The chemical problem at this site was a mix of greasy and charged surfaces. The target, a YCII-related domain-containing protein from Mucorales (possibly just one domain of it), presented leucines and a methionine among lysines, arginines and acidic residues. A binder had to cover the nonpolar patches while accommodating the charges beside them.

Target sequence: MNALRSIQLLNRYQSRVYSTQGKNLFLVIVHDYKDKDALQRRLNAREKHLERAKQSLHSGVIQSGGPLLDSHEGGKMVGSALVVQASSEAEVHQLIKDDPYIEGKVWEKWEIYPYKLALKADKA

Starting 79-residue minibinder: EEEEEEEEERREQMKEAFRILVRRLLRVVYEEKGEDAADEAEEFFASFKVESDESFEESYQEAQAYMQRVLPDVPFLFW

Backbone model:
Amino acid sequence: MNALRSIQLLNRYQSRVYSTQGKNLFLVIVHDYKDKDALQRRLNAREKHLERAKQSLHSGVIQSGGPLLDSHEGGKMVGSALVVQASSEAEVHQLIKDDPYIEGKVWEKWEIYPYKLALKADKA
Amino acid sequence: EEEEEEEEERREQMKEAFRILVRRLLRVVYEEKGEDAADEAEEFFASFKVESDESFEESYQEAQAYMQRVLPDVPFLFW
């Protein structure tokens, strides 16, 4: 098999990967309520939030996520960062609005940025 | 009296939510480090006295620091 044929096969594989990108990625920055009762409300809603998040991770709706902290040394949670797969920004807004942390008044507001993954670490 | 009853109920919900969190943390410690580590963690968490909003926040942060210390490679569990 010559080099030209190998390049054609690689392009076909890359095209298959890109054709499965029928949905886009979005980076979502969520900001928490900051009042003294917010932590209790978070814990009250946490079990429902975890259940939905696990389902979303399995379905691929959430690609990655975690809390934003105000410090690494005993820091408090101040928000969340999520990478979400969705067909549109409007769909992302709805996904966030349906989260138990919205009803529970844990998440106050959020920002959505179109996103592409360029680098990912292979291991720690 | 009604106001006191509501505050007591809120504190009990807070304590229960914290127990649920601790139960999940202990399961992860057991899965990652085994029974001896889980027993040690359980003893540590048992020392917490979650009686007020201030002690709740302190206990939550101490639990967070503890887990980061004993399981530094496990994804953050407090989200």

The structures and all effects on binding were computed, not measured.

In the starting model, the binder's first and third helices lay against the target's Leu39, Gln40, Leu43 and Glu47. Its C-terminal loop reached the target's Pro67 and Met77 and ended in Trp79.

## Variant 1: positions 56 and 76

The binder's phenylalanines 56 and 76 were both mutated to leucine. Phe56 had packed against the target's Leu39, Gln40 and Leu43, and Phe76 against Pro67 and Met77.

Predicted affinity decreased. The complex could not be modelled reliably, and the loss could not be assigned to either mutation.

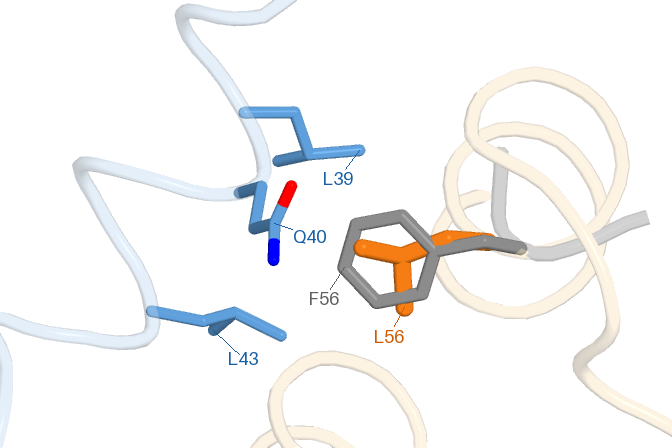
Phenylalanine 56 to leucine, overlaid on the earlier pose, with the old side chain gray, the new one orange and the target's Leu39, Gln40 and Leu43 blue. These views use one predicted model apiece and draw its polar contacts as dashes; the text counts only contacts that most of the models share.

## Variant 2: positions 56, 57 and 78

This variant combined phenylalanine 56 to histidine, glutamate 57 to arginine and phenylalanine 78 to leucine. Beside Phe56's nonpolar contacts, Glu57 had formed a salt bridge with the target's Lys76, while Phe78 had only grazed Arg42, Arg46 and Met77.

The set was predicted to be damaging, and its placement was uncertain. Reversing a charge next to the target's Lys76 may have contributed.

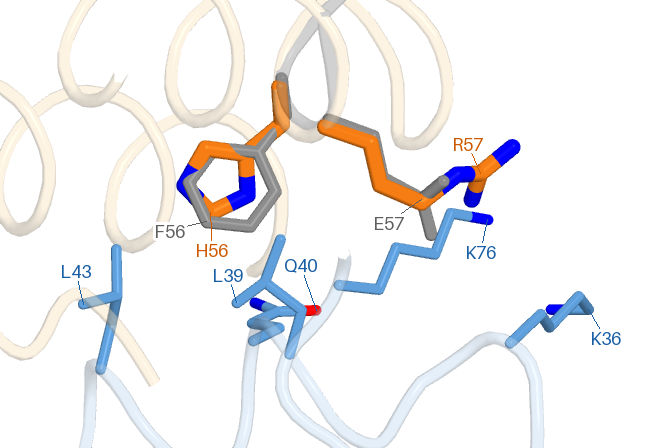
Phenylalanine 56 to histidine and glutamate 57 to arginine, overlaid on the earlier pose near the target's Leu39, Leu43 and Lys76.

## Variant 3: positions 77 and 78

In the binder's tail, leucine 77 went to valine and phenylalanine 78 to tyrosine. Leu77 had made a backbone hydrogen bond to the target's Arg46, which Phe78 touched lightly.

The pair came out behind in the prediction, with no dependable binding mode. Valine branches close to the backbone and might have altered the loop's shape, but the tyrosine could also have been responsible.

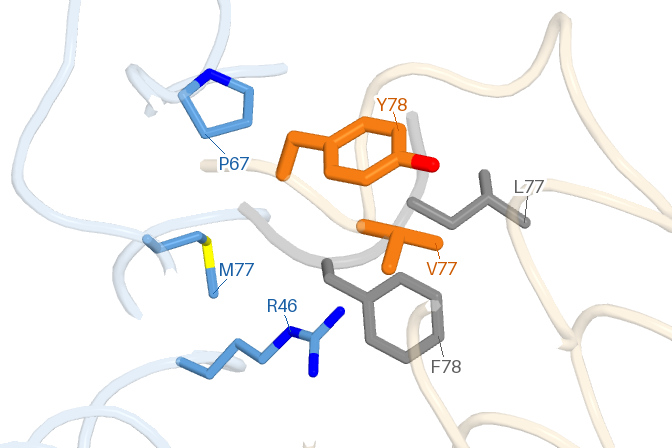
Leucine 77 to valine and phenylalanine 78 to tyrosine, with the target's Arg46, Pro67 and Met77.

## Variant 4: positions 56, 77 and 78

Phenylalanines 56 and 78 each went to histidine, and leucine 77 to tyrosine. The original residues had covered the target's Leu39 and Leu43 and held the tail near Arg46.

The result was a predicted loss, again without a trustworthy pose. Adding polarity at three nonpolar positions may have weakened packing.

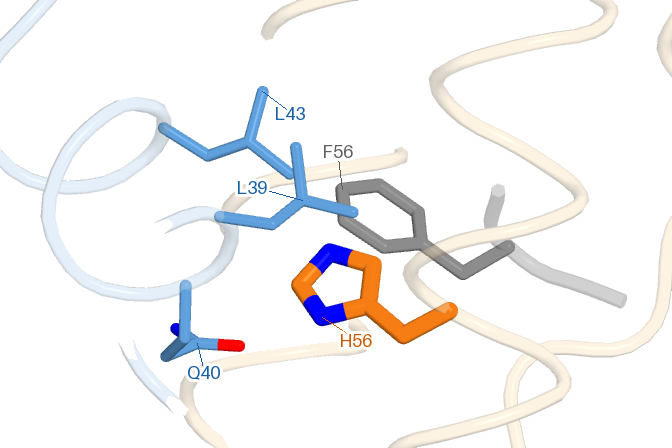
Phenylalanine 56 to histidine, beside the target's Leu39, Gln40 and Leu43.

## Variant 5: position 20

Isoleucine 20, which had packed against the target's Glu47 from the binder's first helix, was mutated to proline.

Predicted affinity increased sharply, and this became the running best. Pro20 hardly reached Glu47, but the binder's Leu21 now met the target's Arg46 and its Asp53 met Lys36, while Arg10 lost a backbone hydrogen bond to Gln40. Proline lacks a backbone NH and often bends a helix, so the gain probably came from repositioning its neighbours.

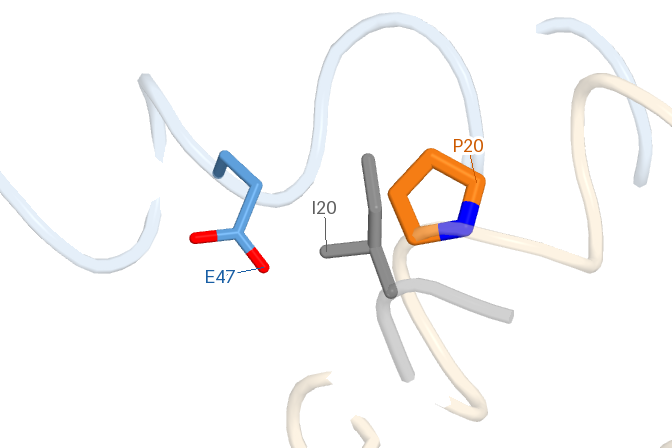
Isoleucine 20 to proline, next to the target's Glu47.

## Variant 6: positions 10, 21 and 76

Next came arginine 10 to histidine, leucine 21 to isoleucine and phenylalanine 76 to methionine. Arg10 had paired with the target's Asp37 near Lys36, Leu21 had rested on Arg46, and Phe76 on Pro67 and Met77.

The predicted loss was large, and no convincing complex emerged. A salt bridge and two packing sites had been disturbed together, so the cause stayed open.

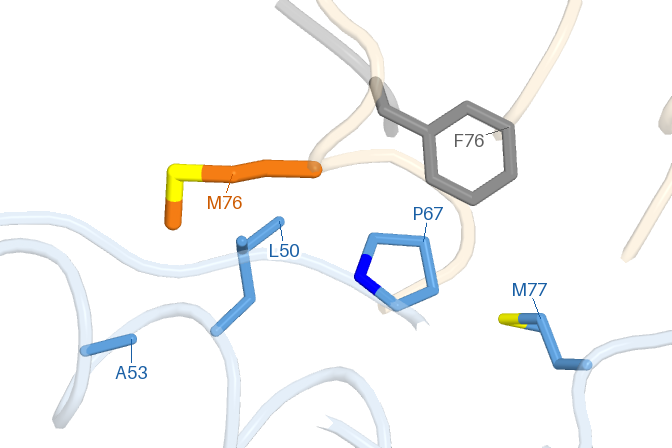
Phenylalanine 76 to methionine, with the target's Leu50, Ala53, Pro67 and Met77.

## Variant 7: positions 77 and 79

Leucine 77 went to methionine and tryptophan 79 to asparagine. Leu77's backbone had bonded to the target's Arg46. Trp79 had sat among the target's His49, Leu50, Gly65, Gly66, Pro67, Ser80 and Leu82, hydrogen bonding to Ser80 and making backbone hydrogen bonds to Arg42 and Tyr101.

This variant fell far behind in the prediction and could not be placed with confidence. Losing the tryptophan was the likelier cause, since asparagine is too small and polar to fill such a pocket, though it was not tested alone.

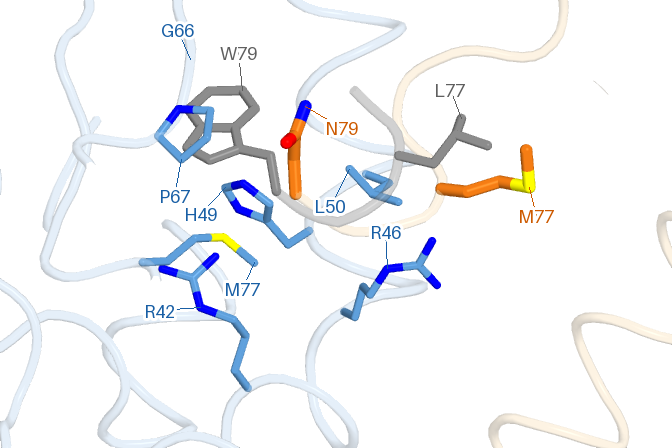
Tryptophan 79 to asparagine and leucine 77 to methionine, with the target's Arg42, Arg46, His49, Leu50 and Pro67.

## Variant 8: position 57

Glutamate 57 to arginine was tried by itself. In the running best, Glu57 packed against the target's Leu39.

The mutation was predicted to be severely damaging. Arg57 still touched Leu39, but contacts shifted elsewhere: the binder's Ala17 left the target's Leu43, and Trp79 lost Gly65 and traded its backbone bond with Arg42 for one with Arg46. Repulsion from the target's nearby Lys76 was a plausible trigger and would also fit variant 2.

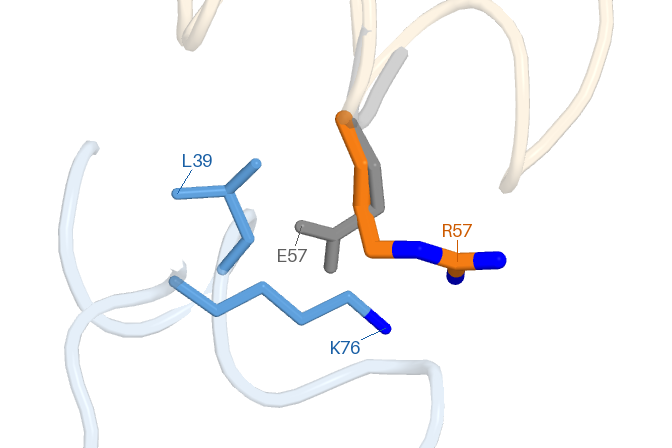
Glutamate 57 to arginine, with the target's Leu39 and Lys76.

## Variant 9: position 53

Aspartate 53, in the binder's third helix, was mutated to proline. It had leaned on the target's Lys36.

Predicted affinity decreased. Pro53 kept that contact, but the binder's Arg10 lost its salt bridge to Asp37, Ala17 left Leu43, and Leu21 moved from Arg46 to Leu43. The rigid ring may have changed how the helices sat on the target.

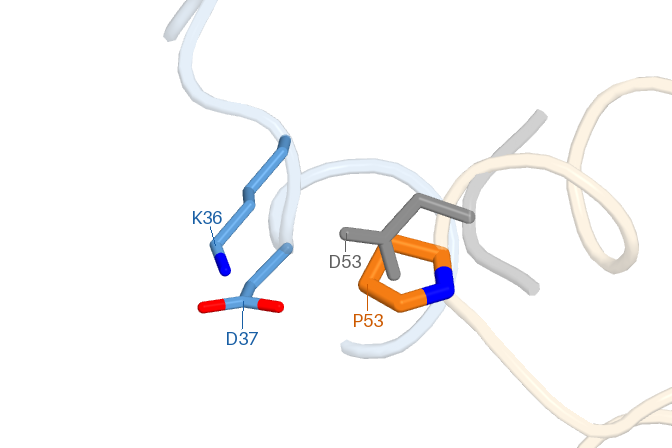
Aspartate 53 to proline, beside the target's Lys36 and Asp37.

## Variant 10: positions 56 and 60

Phenylalanine 56 to leucine was paired with tyrosine 60 to histidine. Both rings had packed on the target's Leu39 and Leu43, with Phe56 also reaching Gln40 and Tyr60 reaching Met77.

The pair came out ahead in the prediction and became the running best. Leu56 kept all three partners. His60 gave up Leu43 but hydrogen bonded to the target's Arg46, which lost its bond to the binder's Leu77. The binder's Leu21 shifted onto Leu43, and Gln13 gained a backbone hydrogen bond to Gln40. Smaller side chains may have let the helices settle better. Leu56 had also appeared in variant 1, so its effect seemed to depend on the accompanying mutations.

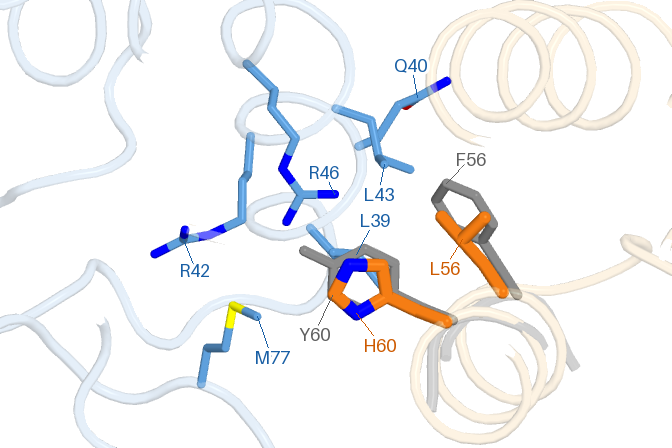
Phenylalanine 56 to leucine and tyrosine 60 to histidine, with the target's Leu39, Gln40, Leu43, Arg46 and Met77.

## Variant 11: position 13

Glutamine 13, with its backbone hydrogen bond to the target's Gln40, went to serine.

The mutation was predicted to be tolerated, with no real gain, and was not kept. Ser13 also hydrogen bonded to Gln40, suggesting that a short polar residue was enough.

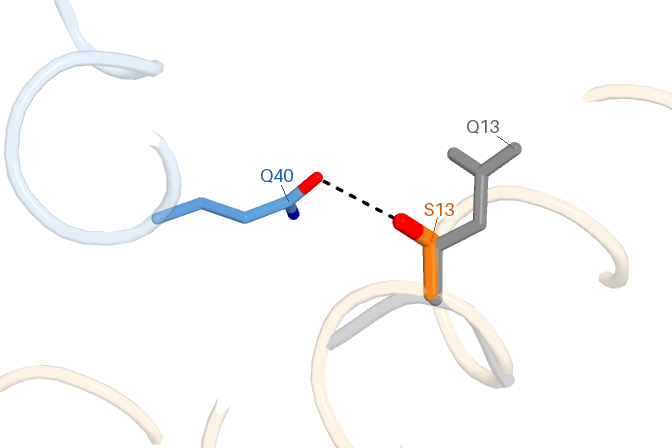
Glutamine 13 to serine, next to the target's Gln40.

## Variant 12: position 39

Aspartate 39, in the binder's second helix, was mutated to arginine. It had no persistent contact with the target.

Predicted affinity stayed about level, so the running best stood. Arg39 found no partner either, which probably explained why this charge reversal mattered so little.

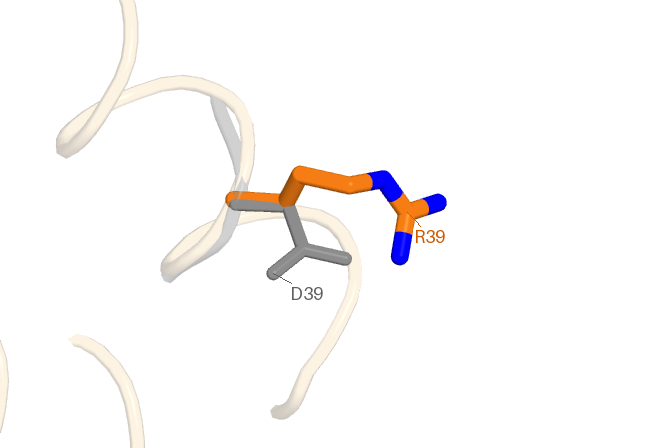
Aspartate 39 to arginine, with no target residue close enough to draw.

## Variant 13: position 48

Phenylalanine 48, a binder loop residue without lasting target contacts, went to leucine.

The prediction showed neither gain nor loss, and the mutation was dropped. Leu48 stayed off the interface. A salt bridge appeared between the binder's Asp53 and the target's Lys36, without evident benefit.

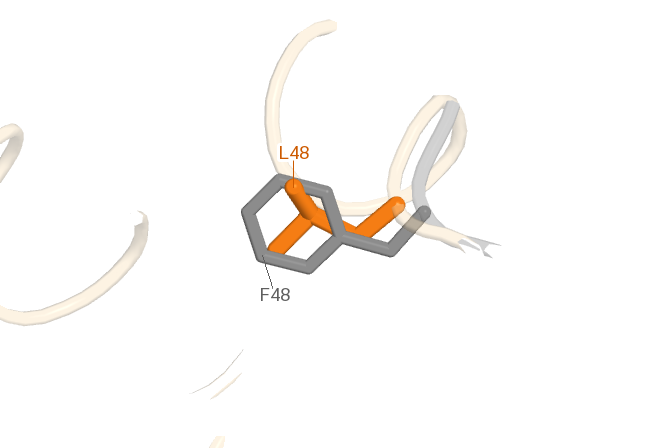
Phenylalanine 48 to leucine, too far from the target for any of its residues to be shown.

## Variant 14: positions 53, 56 and 76

Here the mutations were aspartate 53 to serine, leucine 56 to alanine and phenylalanine 76 to asparagine. Asp53 had touched the target's Lys36 close to the like-charged Asp37. Leu56 had covered Leu39, Gln40 and Leu43, and Phe76 had covered Pro67 and Met77.

The trio was predicted to be tolerated and left the running best in place. Ser53 kept Lys36, Ala56 only brushed Leu39, and Asn76 retained just Pro67. The binder's Met14 and Phe18 moved onto the target's Gln40 and Leu39, which, with one repulsion removed, may have offset the lost packing.

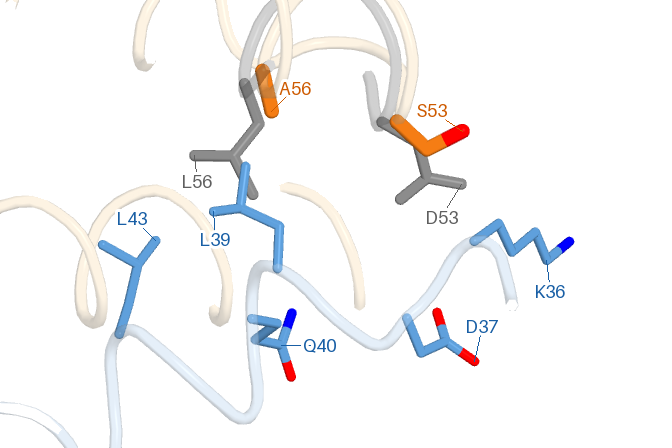
Aspartate 53 to serine and leucine 56 to alanine, with the target's Lys36, Asp37, Leu39, Gln40 and Leu43.

## Variant 15: position 21

Leucine 21, now packed against the target's Leu43, was mutated to valine.

Predicted affinity decreased steeply, and the binder's position became uncertain. Valine is shorter and branches nearer the backbone, so leucine's reach and shape probably mattered. That would also fit the isoleucine in variant 6.

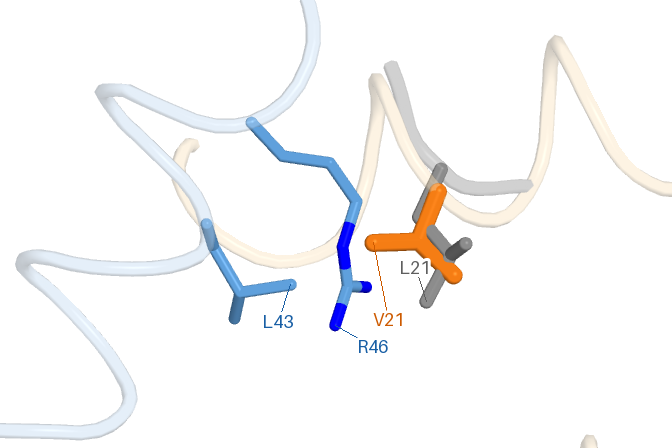
Leucine 21 to valine, overlaid on the earlier pose beside the target's Leu43 and Arg46.

## Variant 16: positions 24, 61 and 74

This variant carried arginine 24 to aspartate, glutamine 61 to arginine and valine 74 to alanine. Arg24 had sat near the target's like-charged Arg46. Gln61 had packed on the target's Gly74 and Gly75 and hydrogen bonded to the Gly74 backbone. The binder's Val74 had made no regular contact.

The combination was predicted to be advantageous and became the running best. Asp24 formed a salt bridge with the target's Arg46, Arg61 kept only its packing on Gly74, and Ala74 remained uninvolved. Arg46 also gained contacts with the binder's Pro20 backbone and Leu21 while releasing His60, and the binder's Arg23 paired with Glu47. Turning repulsion into attraction was the most plausible source of the gain, although no mutation was isolated.

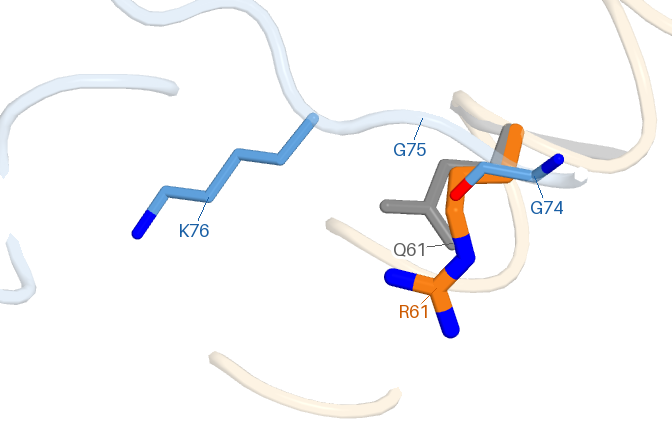
Glutamine 61 to arginine, with the target's Gly74, Gly75 and Lys76.

## Variant 17: positions 21 and 76

Leucine 21 went to alanine and phenylalanine 76 to isoleucine. Leu21 had contacted the target's Leu43 and Arg46, and Phe76 its Pro67 and Met77.

A large predicted loss followed. Ala21 reached only Arg46, and Ile76 merely skimmed Leu50. The binder's Pro20 lost its bond to Arg46, and Trp79 came off Leu50. Since valine at 21 had been costly alone and asparagine at 76 tolerated in combination, losing Leu21 was the stronger suspect.

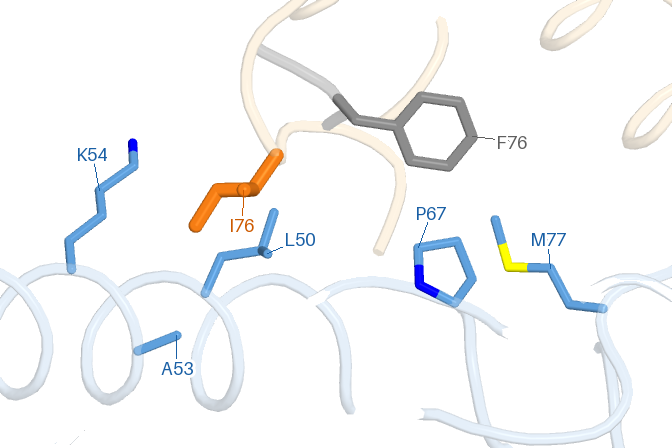
Phenylalanine 76 to isoleucine, with the target's Leu50, Pro67 and Met77.

## The overall best and what the predictions favored

Variant 16 was the overall best, with a confidently modelled interface and a large predicted gain over the start. It carried Pro20, Asp24, Leu56, His60, Arg61 and Ala74.

Final sequence: EEEEEEEEERREQMKEAFRPLVRDLLRVVYEEKGEDAADEAEEFFASFKVESDESLEESHREAQAYMQRVLPDAPFLFW

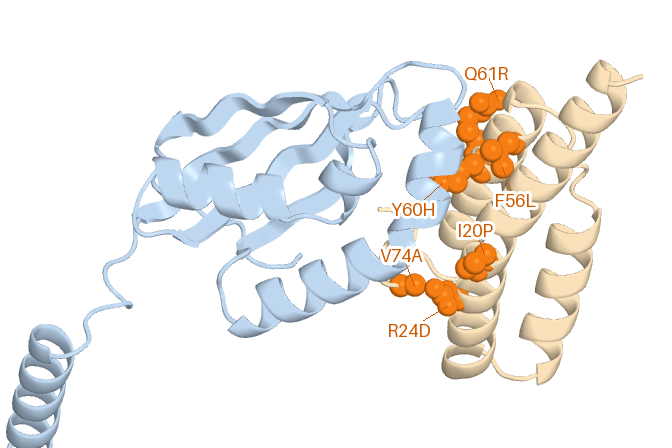
The final complex, with the target pale blue, the binder pale orange and side chains that differ from the start as orange spheres.

The predictions favored proline at binder position 20 and leucine at 21, against the target's Leu43 and Arg46. Each of these had support from a single mutation. Evidence from combinations favored tryptophan at 79 to fill the pocket around the target's His49, Pro67 and Leu82, and leucine at 56 with histidine at 60 over Leu39. Phe76 covered the target's Pro67 and Met77, although bulk at 56 and 76 was dispensable in one combination.

Complementary charges accompanied this packing, with the binder's Asp24 facing Arg46, Arg23 facing Glu47 and Arg10 facing Asp37. Binder positions 13, 39 and 48 accepted the substitutions tried. The predictions argued against shortening Leu21, placing arginine at 57 or proline at 53, and remodelling the last three residues of the tail.